# Shaping a nanobody interface against a bacterial monooxygenase family protein

The target was an antibiotic biosynthesis monooxygenase family protein from Neisseriaceae. Its binding site spanned helices and neighbouring strands, with both hydrophobic and polar side chains.

Target sequence: MQPVKIVAAIVIKPEYGQELFDVFQRLVLASRQEAGNLRYDLHQDIENPDRVVFFEIWRSQAAVDAHATTVHFQDFLKAIEGKTESLEIIQMHDISDNAIQ

Starting nanobody: QVQLQESGGGLVQAGGSLRLSCTTSGFANSFGPLSWFRQAPGEEREFVGAISRKDEYTDYADSVKGRFTISRDNAKNTFYLQMNSLKTEDTAVYYCAAAFGPVRNFRNEELLHYWGQGTQVTVSS

Modelled complex:
Amino acid sequence: MQPVKIVAAIVIKPEYGQELFDVFQRLVLASRQEAGNLRYDLHQDIENPDRVVFFEIWRSQAAVDAHATTVHFQDFLKAIEGKTESLEIIQMHDISDNAIQ
Amino acid sequence: QVQLQESGGGLVQAGGSLRLSCTTSGFANSFGPLSWFRQAPGEEREFVGAISRKDEYTDYADSVKGRFTISRDNAKNTFYLQMNSLKTEDTAVYYCAAAFGPVRNFRNEELLHYWGQGTQVTVSS
């Protein structure tokens, strides 16, 4: 079973910034408790403080699917509705050839 | 703000064809699979078919494989269910549904965060 890596980038509407950062922190903490989660980190763009990026590593696709059913994920979806400028999610393979080293 | 709207249902004779449409809005570029489900009176909702986020894969229930085809027009934010060789057992309310994010288990209703209102398809003998 190969790990799944995800980058989720969100640009928030500035008037919701403080409220949404609290939402994001709760999502990070709860998601890290999932058995299938290997990494779940929140980042802020240095040049655009309204842009955040989640970097996630999951044990498997089944773990990603399970994450989508959790209460904390559904609470997150409800909380951000109407409050973002954009949202982009990228599922990725690592092609850096790290196994040669 | 995230909305799915079905259209194209109606009455059709067995052996006939219908095309259903599902128009999406809101976080369209963040949706995972787009799926069709159906529910006959007194029955549990069942999976019909799905198309992946970037049109890479389609998946169909065995009962409709070869007769139903899913396609997408990304320019119109619309996806379609083409139903051919219809049978009376295809009579149901048809729902389109979408998952947020890159989920892959298209058949699991719990993963589908957004649902349309449904459109009735009636196949007469």

All structures and outcomes came from computation, and none was measured experimentally. Residues are numbered sequentially along each chain, without an antibody numbering scheme.

The starting nanobody, the first running best, engaged mainly through its third complementarity-determining region (CDR3). Its Phe100 lay against target Phe73, Leu77, Leu87 and Ile89, while the loop backbone hydrogen-bonded to target Gln61 and Asp65. Every substitution was made in the nanobody and judged against the running best.

## 1. Positions 101 and 104

Changing glycine 101 to serine and arginine 104 to histidine gave a poorer predicted binder. Gly101 had grazed target Ile89, while Arg104 had rested on target Gln61 and bonded through its backbone to Asp65. The variant could not be placed reliably, leaving the cause unclear.

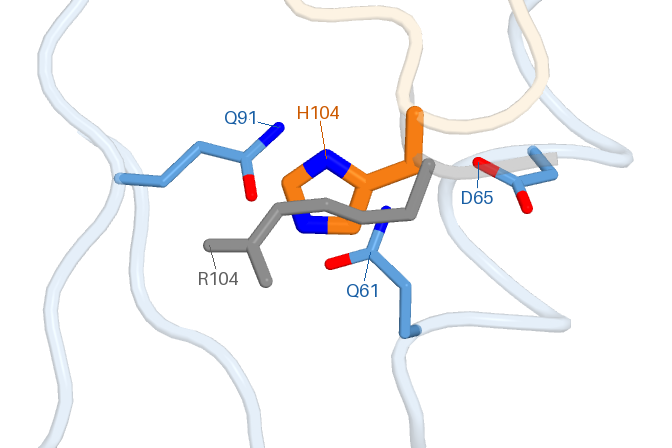
Arginine 104 to histidine, with the old side chain gray, the new one orange, and target Gln61, Asp65 and Gln91 blue. These views use one predicted model apiece and draw its polar contacts as dashes; only those that persist from model to model count as bonds in the text.

## 2. Positions 27 and 113

Phenylalanine 27 to tyrosine with histidine 113 to proline was predicted to diminish binding. Phe27, in CDR1, had brushed target Ile80 and Thr84. His113 had contacted target Phe73 and Leu77 and hydrogen-bonded to the Ala68 backbone. Proline cannot donate such a bond, but no dependable pose emerged to test that explanation.

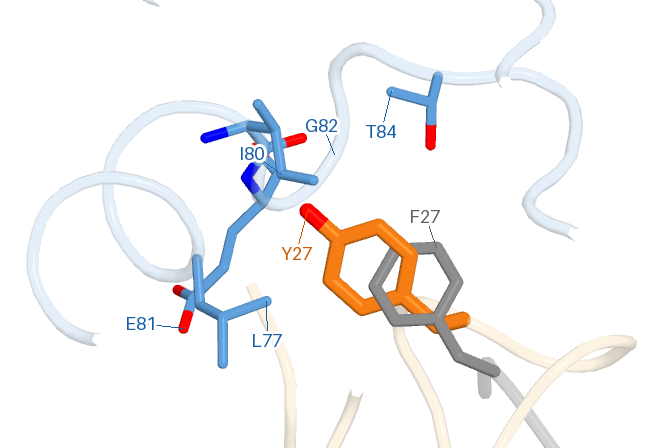
Phenylalanine 27 to tyrosine, near target Ile80 and Thr84.

## 3. Positions 101 and 110

Glycine 101 to leucine with glutamate 110 to lysine produced a better predicted binder, which became the running best. Leu101 reached target His67, Ala68 and Phe73, plausibly filling space that glycine left empty. Lys110, like the glutamate, only skirted the target. Elsewhere, nanobody Ala28 gained a backbone hydrogen bond with target Leu87. Either substitution could have contributed.

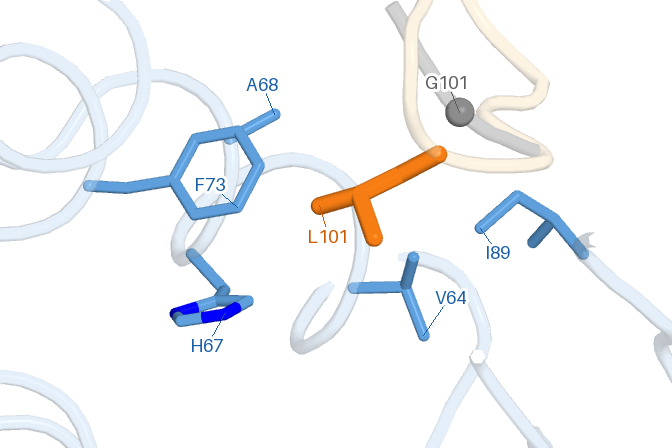
Glycine 101 to leucine, near target His67, Ala68 and Phe73.

## 4. Positions 26 and 111

Glycine 26 to leucine with leucine 111 to asparagine made a far poorer predicted binder, with no trustworthy pose. Gly26 had lightly touched target Ser86 and Leu87, and Leu111 had leaned on target Asp65 and Thr69. Losing glycine's flexibility or leucine's nonpolar surface may have been responsible.

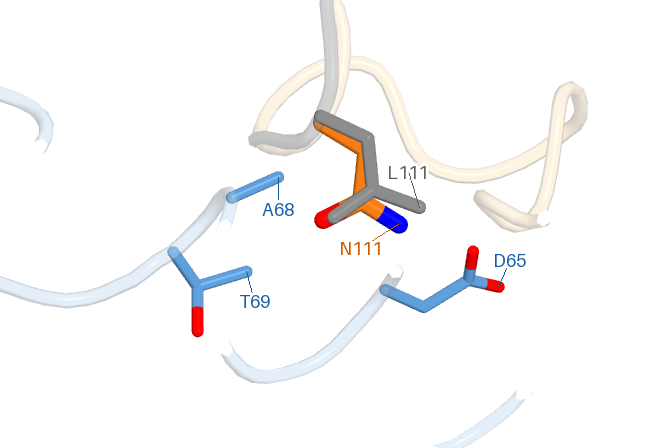
Leucine 111 to asparagine, overlaid on the earlier pose near target Asp65, Ala68 and Thr69.

## 5. Position 104

Arginine 104 to serine left predicted binding about the same and was not kept. Serine preserved the contact with target Gln61 and the backbone bond to Asp65, and added a side-chain bond to that aspartate. Arginine's length and charge therefore seemed dispensable.

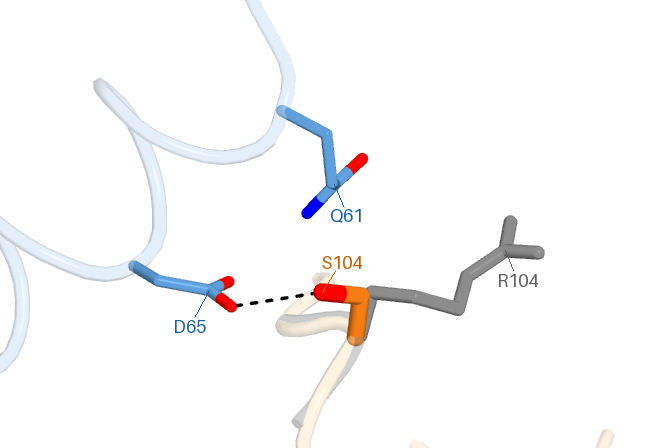
Arginine 104 to serine, beside target Gln61 and Asp65.

## 6. Position 111

Leucine 111 to valine was predicted to boost binding and was carried forward. Valine settled against target Ala68 instead of Asp65 and Thr69. Nanobody Asn105 gained packing against target Asp65 and a hydrogen bond to its backbone, while nanobody Lys110 came to rest on target Thr69. The shorter side chain probably let the loop fit the helical surface more closely.

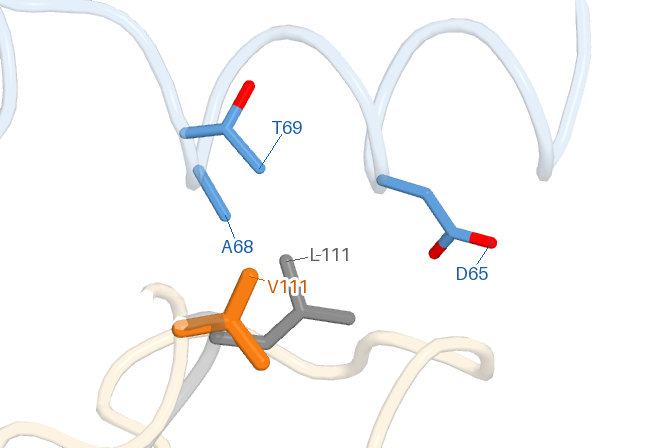
Leucine 111 to valine, beside target Asp65, Ala68 and Thr69.

## 7. Positions 30 and 108

Serine 30 to valine with asparagine 108 to histidine yielded a poorer predicted binder. Ser30 had hydrogen-bonded to the backbone of target Ile89, and Asn108 had grazed target Thr69, but neither replacement held a lasting contact. Nanobody Pro102 also lost target Ile6, and other hydrogen bonds rearranged, so no single cause stood out.

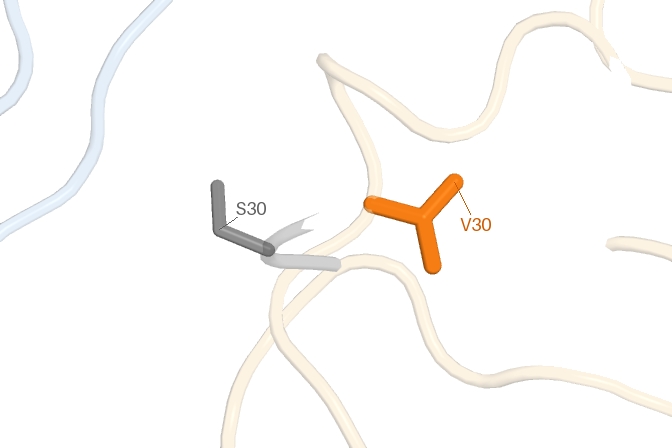
Serine 30 to valine, with the old binder overlaid on the new pose and no target residue near enough to draw.

## 8. Position 110

Lysine 110 to tyrosine was predicted to diminish binding. The backbone bond to target Gln74 survived, but packing against Thr69 disappeared, as did the bonds from nanobody Ser30 and Asn105 to the target backbone. A flexible lysine may have suited this spot better than a bulky ring.

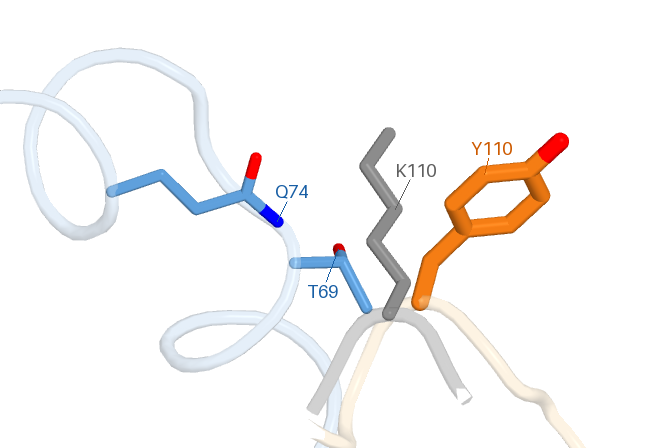
Lysine 110 to tyrosine, near target Thr69 and Gln74.

## 9. Position 30

Serine 30 to leucine made little difference to predicted binding, and the running best stood. The hydroxyl's bond to target Ile89 vanished, but nanobody Asn29 and Phe31 gained contacts with target Leu87, and Phe31 also met Glu88. This new packing along the strand may have offset the loss.

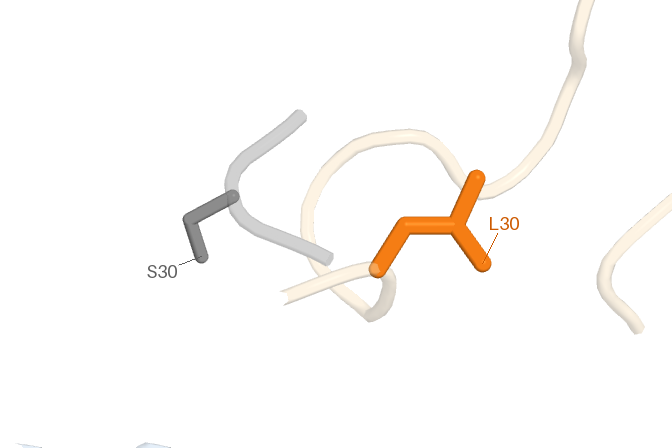
Serine 30 to leucine, with the old binder overlaid on the new pose and no target residue near enough to draw.

## 10. Positions 52 and 102

With serine 52 changed to lysine and proline 102 to leucine, the variant was a poorer predicted binder. Position 52, in CDR2, had no persistent target contact in either form. Leu102 kept target Gln61 and Gln91, even adding a backbone bond to the latter, but lost proline's contact with Ile6.

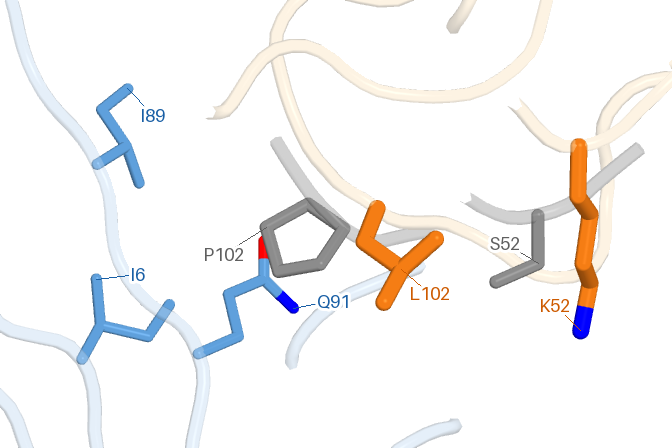
Proline 102 to leucine and serine 52 to lysine, with target Ile6, Ile89 and Gln91.

## 11. Positions 102 and 104

Proline 102 to leucine with arginine 104 to serine was predicted to diminish binding. Leu102 again lost target Ile6, and Ser104 bonded to target Asp65 without resting on Gln61. Because that serine alone had been neutral, leucine was the likelier cause, perhaps because proline's ring helped hold the loop's shape.

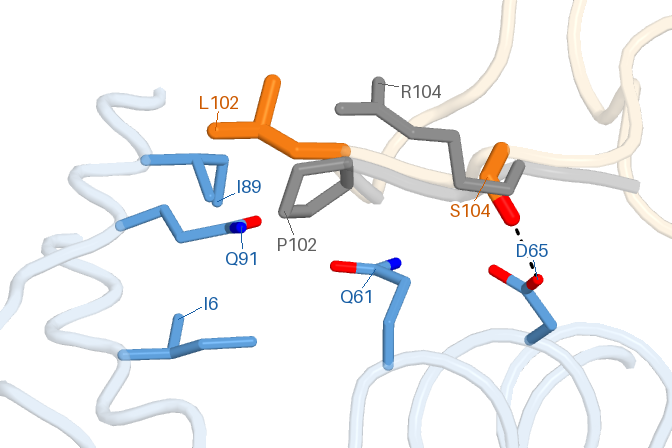
Proline 102 to leucine and arginine 104 to serine, with target Ile6, Gln61, Asp65 and Gln91.

## 12. Position 103

Valine 103 to glutamate gave a far poorer predicted binder. Valine had sat against target Asp65, so glutamate probably brought like charges together, although the variant's pose was too uncertain to confirm this.

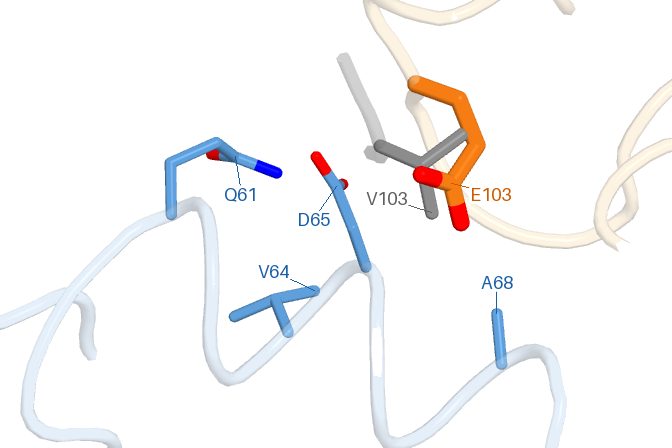
Valine 103 to glutamate, near target Val64, Asp65 and Ala68.

## 13. Positions 103 and 104

Valine 103 to tyrosine with arginine 104 to tyrosine was predicted to diminish binding greatly. The original pair had fitted against target Asp65 and Gln61, whereas the variant had no reliable placement. Adjacent aromatic rings may have been too large for this helical surface.

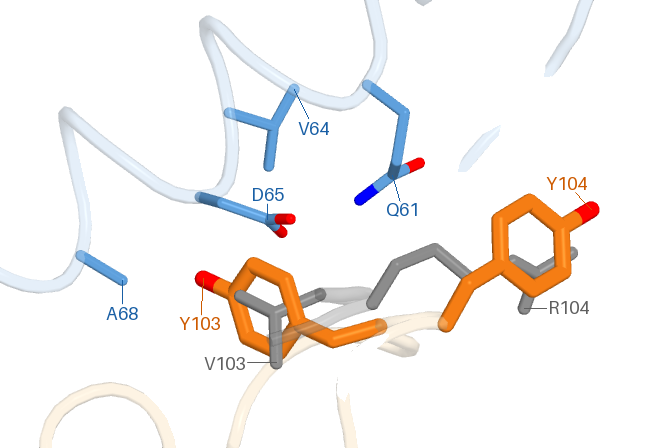
Valine 103 and arginine 104 to tyrosine, near target Gln61, Val64 and Asp65.

## 14. Position 108

Asparagine 108 to glutamine left predicted binding essentially unchanged and was not adopted. Both amides merely brushed target Thr69, consistent with a peripheral position, although nanobody Lys110 gained packing against target Gln74.

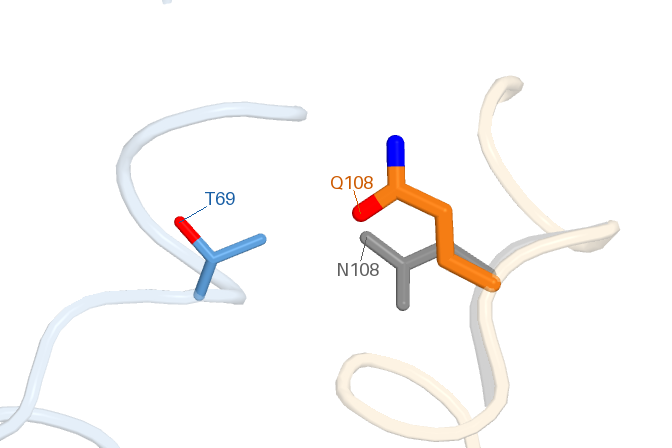
Asparagine 108 to glutamine, beside target Thr69.

## 15. Positions 100 and 103

Phenylalanine 100 to valine with valine 103 to proline resulted in a much poorer predicted binder, whose pose was unresolved. Phe100 had covered the target's hydrophobic patch around Phe73 and Leu87, and Val103 had met target Asp65. Either reduced coverage or proline's constraint on the backbone could have explained the decline.

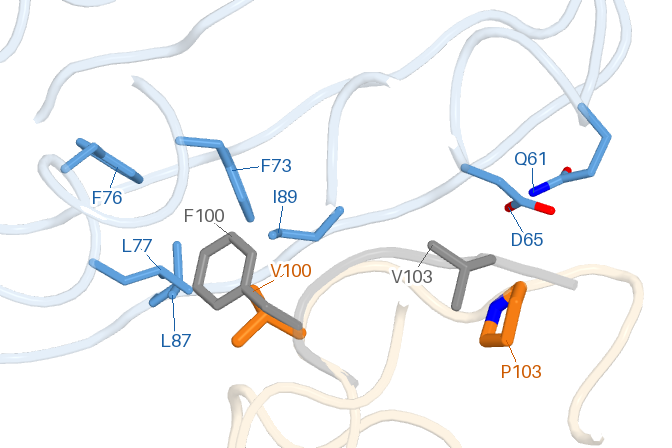
Phenylalanine 100 to valine and valine 103 to proline, with target Asp65, Phe73, Leu77 and Leu87.

## 16. Positions 31 and 100

Phenylalanine 31 to leucine with phenylalanine 100 to valine was predicted to boost binding, and the variant became the running best. Position 31 made no stable target contact before or after, and Val100 retained only target Leu77. Nanobody Ser30 gained a bond to the backbone of target Leu87.

The smaller side chains may have let CDR1 settle against the strand, but the contacts did not fully explain the gain. In hindsight, Pro103 was the likelier problem in variant 15.

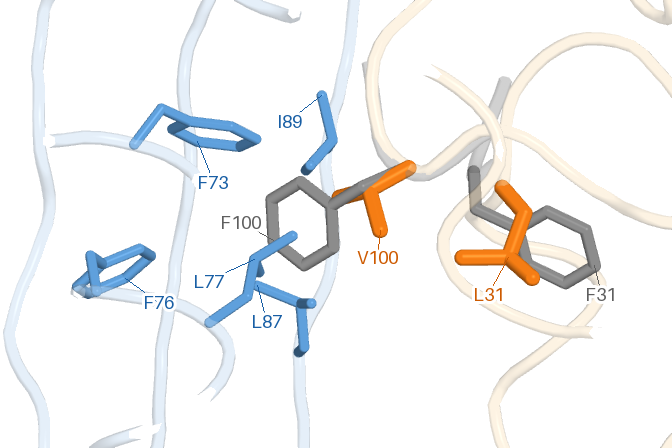
Phenylalanine 100 to valine and phenylalanine 31 to leucine, with target Phe73, Leu77 and Leu87.

## 17. Positions 27 and 101

Phenylalanine 27 to tyrosine with leucine 101 to glycine made a far poorer predicted binder. Tyr27 kept target Leu87 and exchanged contact with Ser86 for a hydrogen bond to Thr84. Gly101 gave up target His67, Ala68 and Phe73 and only grazed Ile89. That lost packing was a plausible cause, mirroring variant 3, though Tyr27 had also appeared in the poorer variant 2.

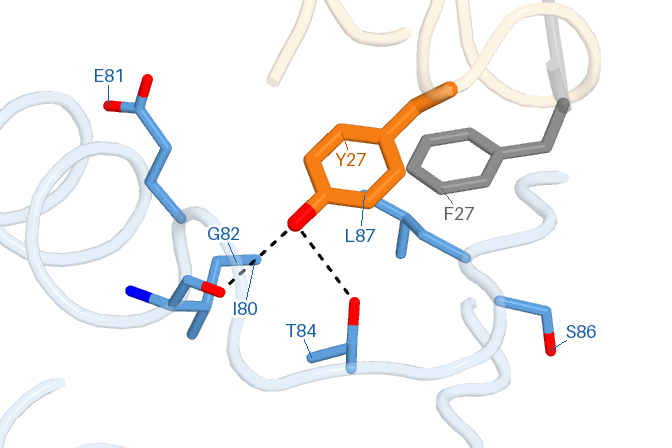
Phenylalanine 27 to tyrosine, near target Thr84, Ser86 and Leu87.

## The resulting design

Variant 16 was the overall best and a far better predicted binder than the start, with moderate confidence in its modelled interface. It carried Leu31, Val100, Leu101, Lys110 and Val111.

Final nanobody: QVQLQESGGGLVQAGGSLRLSCTTSGFANSLGPLSWFRQAPGEEREFVGAISRKDEYTDYADSVKGRFTISRDNAKNTFYLQMNSLKTEDTAVYYCAAAVLPVRNFRNEKVLHYWGQGTQVTVSS

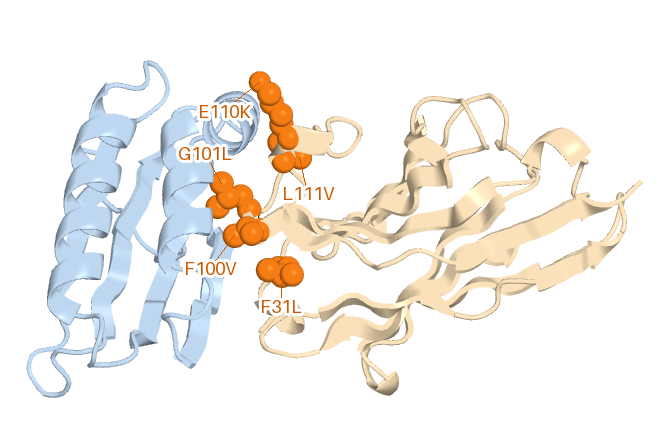
The final complex, with the target pale blue, the binder pale orange and side chains differing from the start as orange spheres.

The predictions favored an interface carried by CDR3, with aliphatic side chains against the target's helices: Val100 on target Leu77, Leu101 on target His67, Ala68 and Phe73, and Val111 on target Ala68. Of these, only Val111 showed its benefit in isolation. They also favored proline at 102 against target Ile6 and Gln91, a compact valine at 103 beside target Asp65, and a flexible lysine at 110 near target Thr69 and Gln74.

Nanobody positions 104 and 105 supplied hydrogen bonds to target Asp65, with arginine or serine serving at 104 and asparagine at 105. In CDR1, Phe27 and the more replaceable Ser30 lined the target strand from Ser86 to Glu88.

The predictions argued against glutamate at 103 and tyrosine at 110. Less certainly, because the evidence came from paired substitutions, they disfavored tyrosine at 27, glycine or serine at 101, leucine at 102, tyrosine or proline at 103, asparagine at 111 and proline at 113.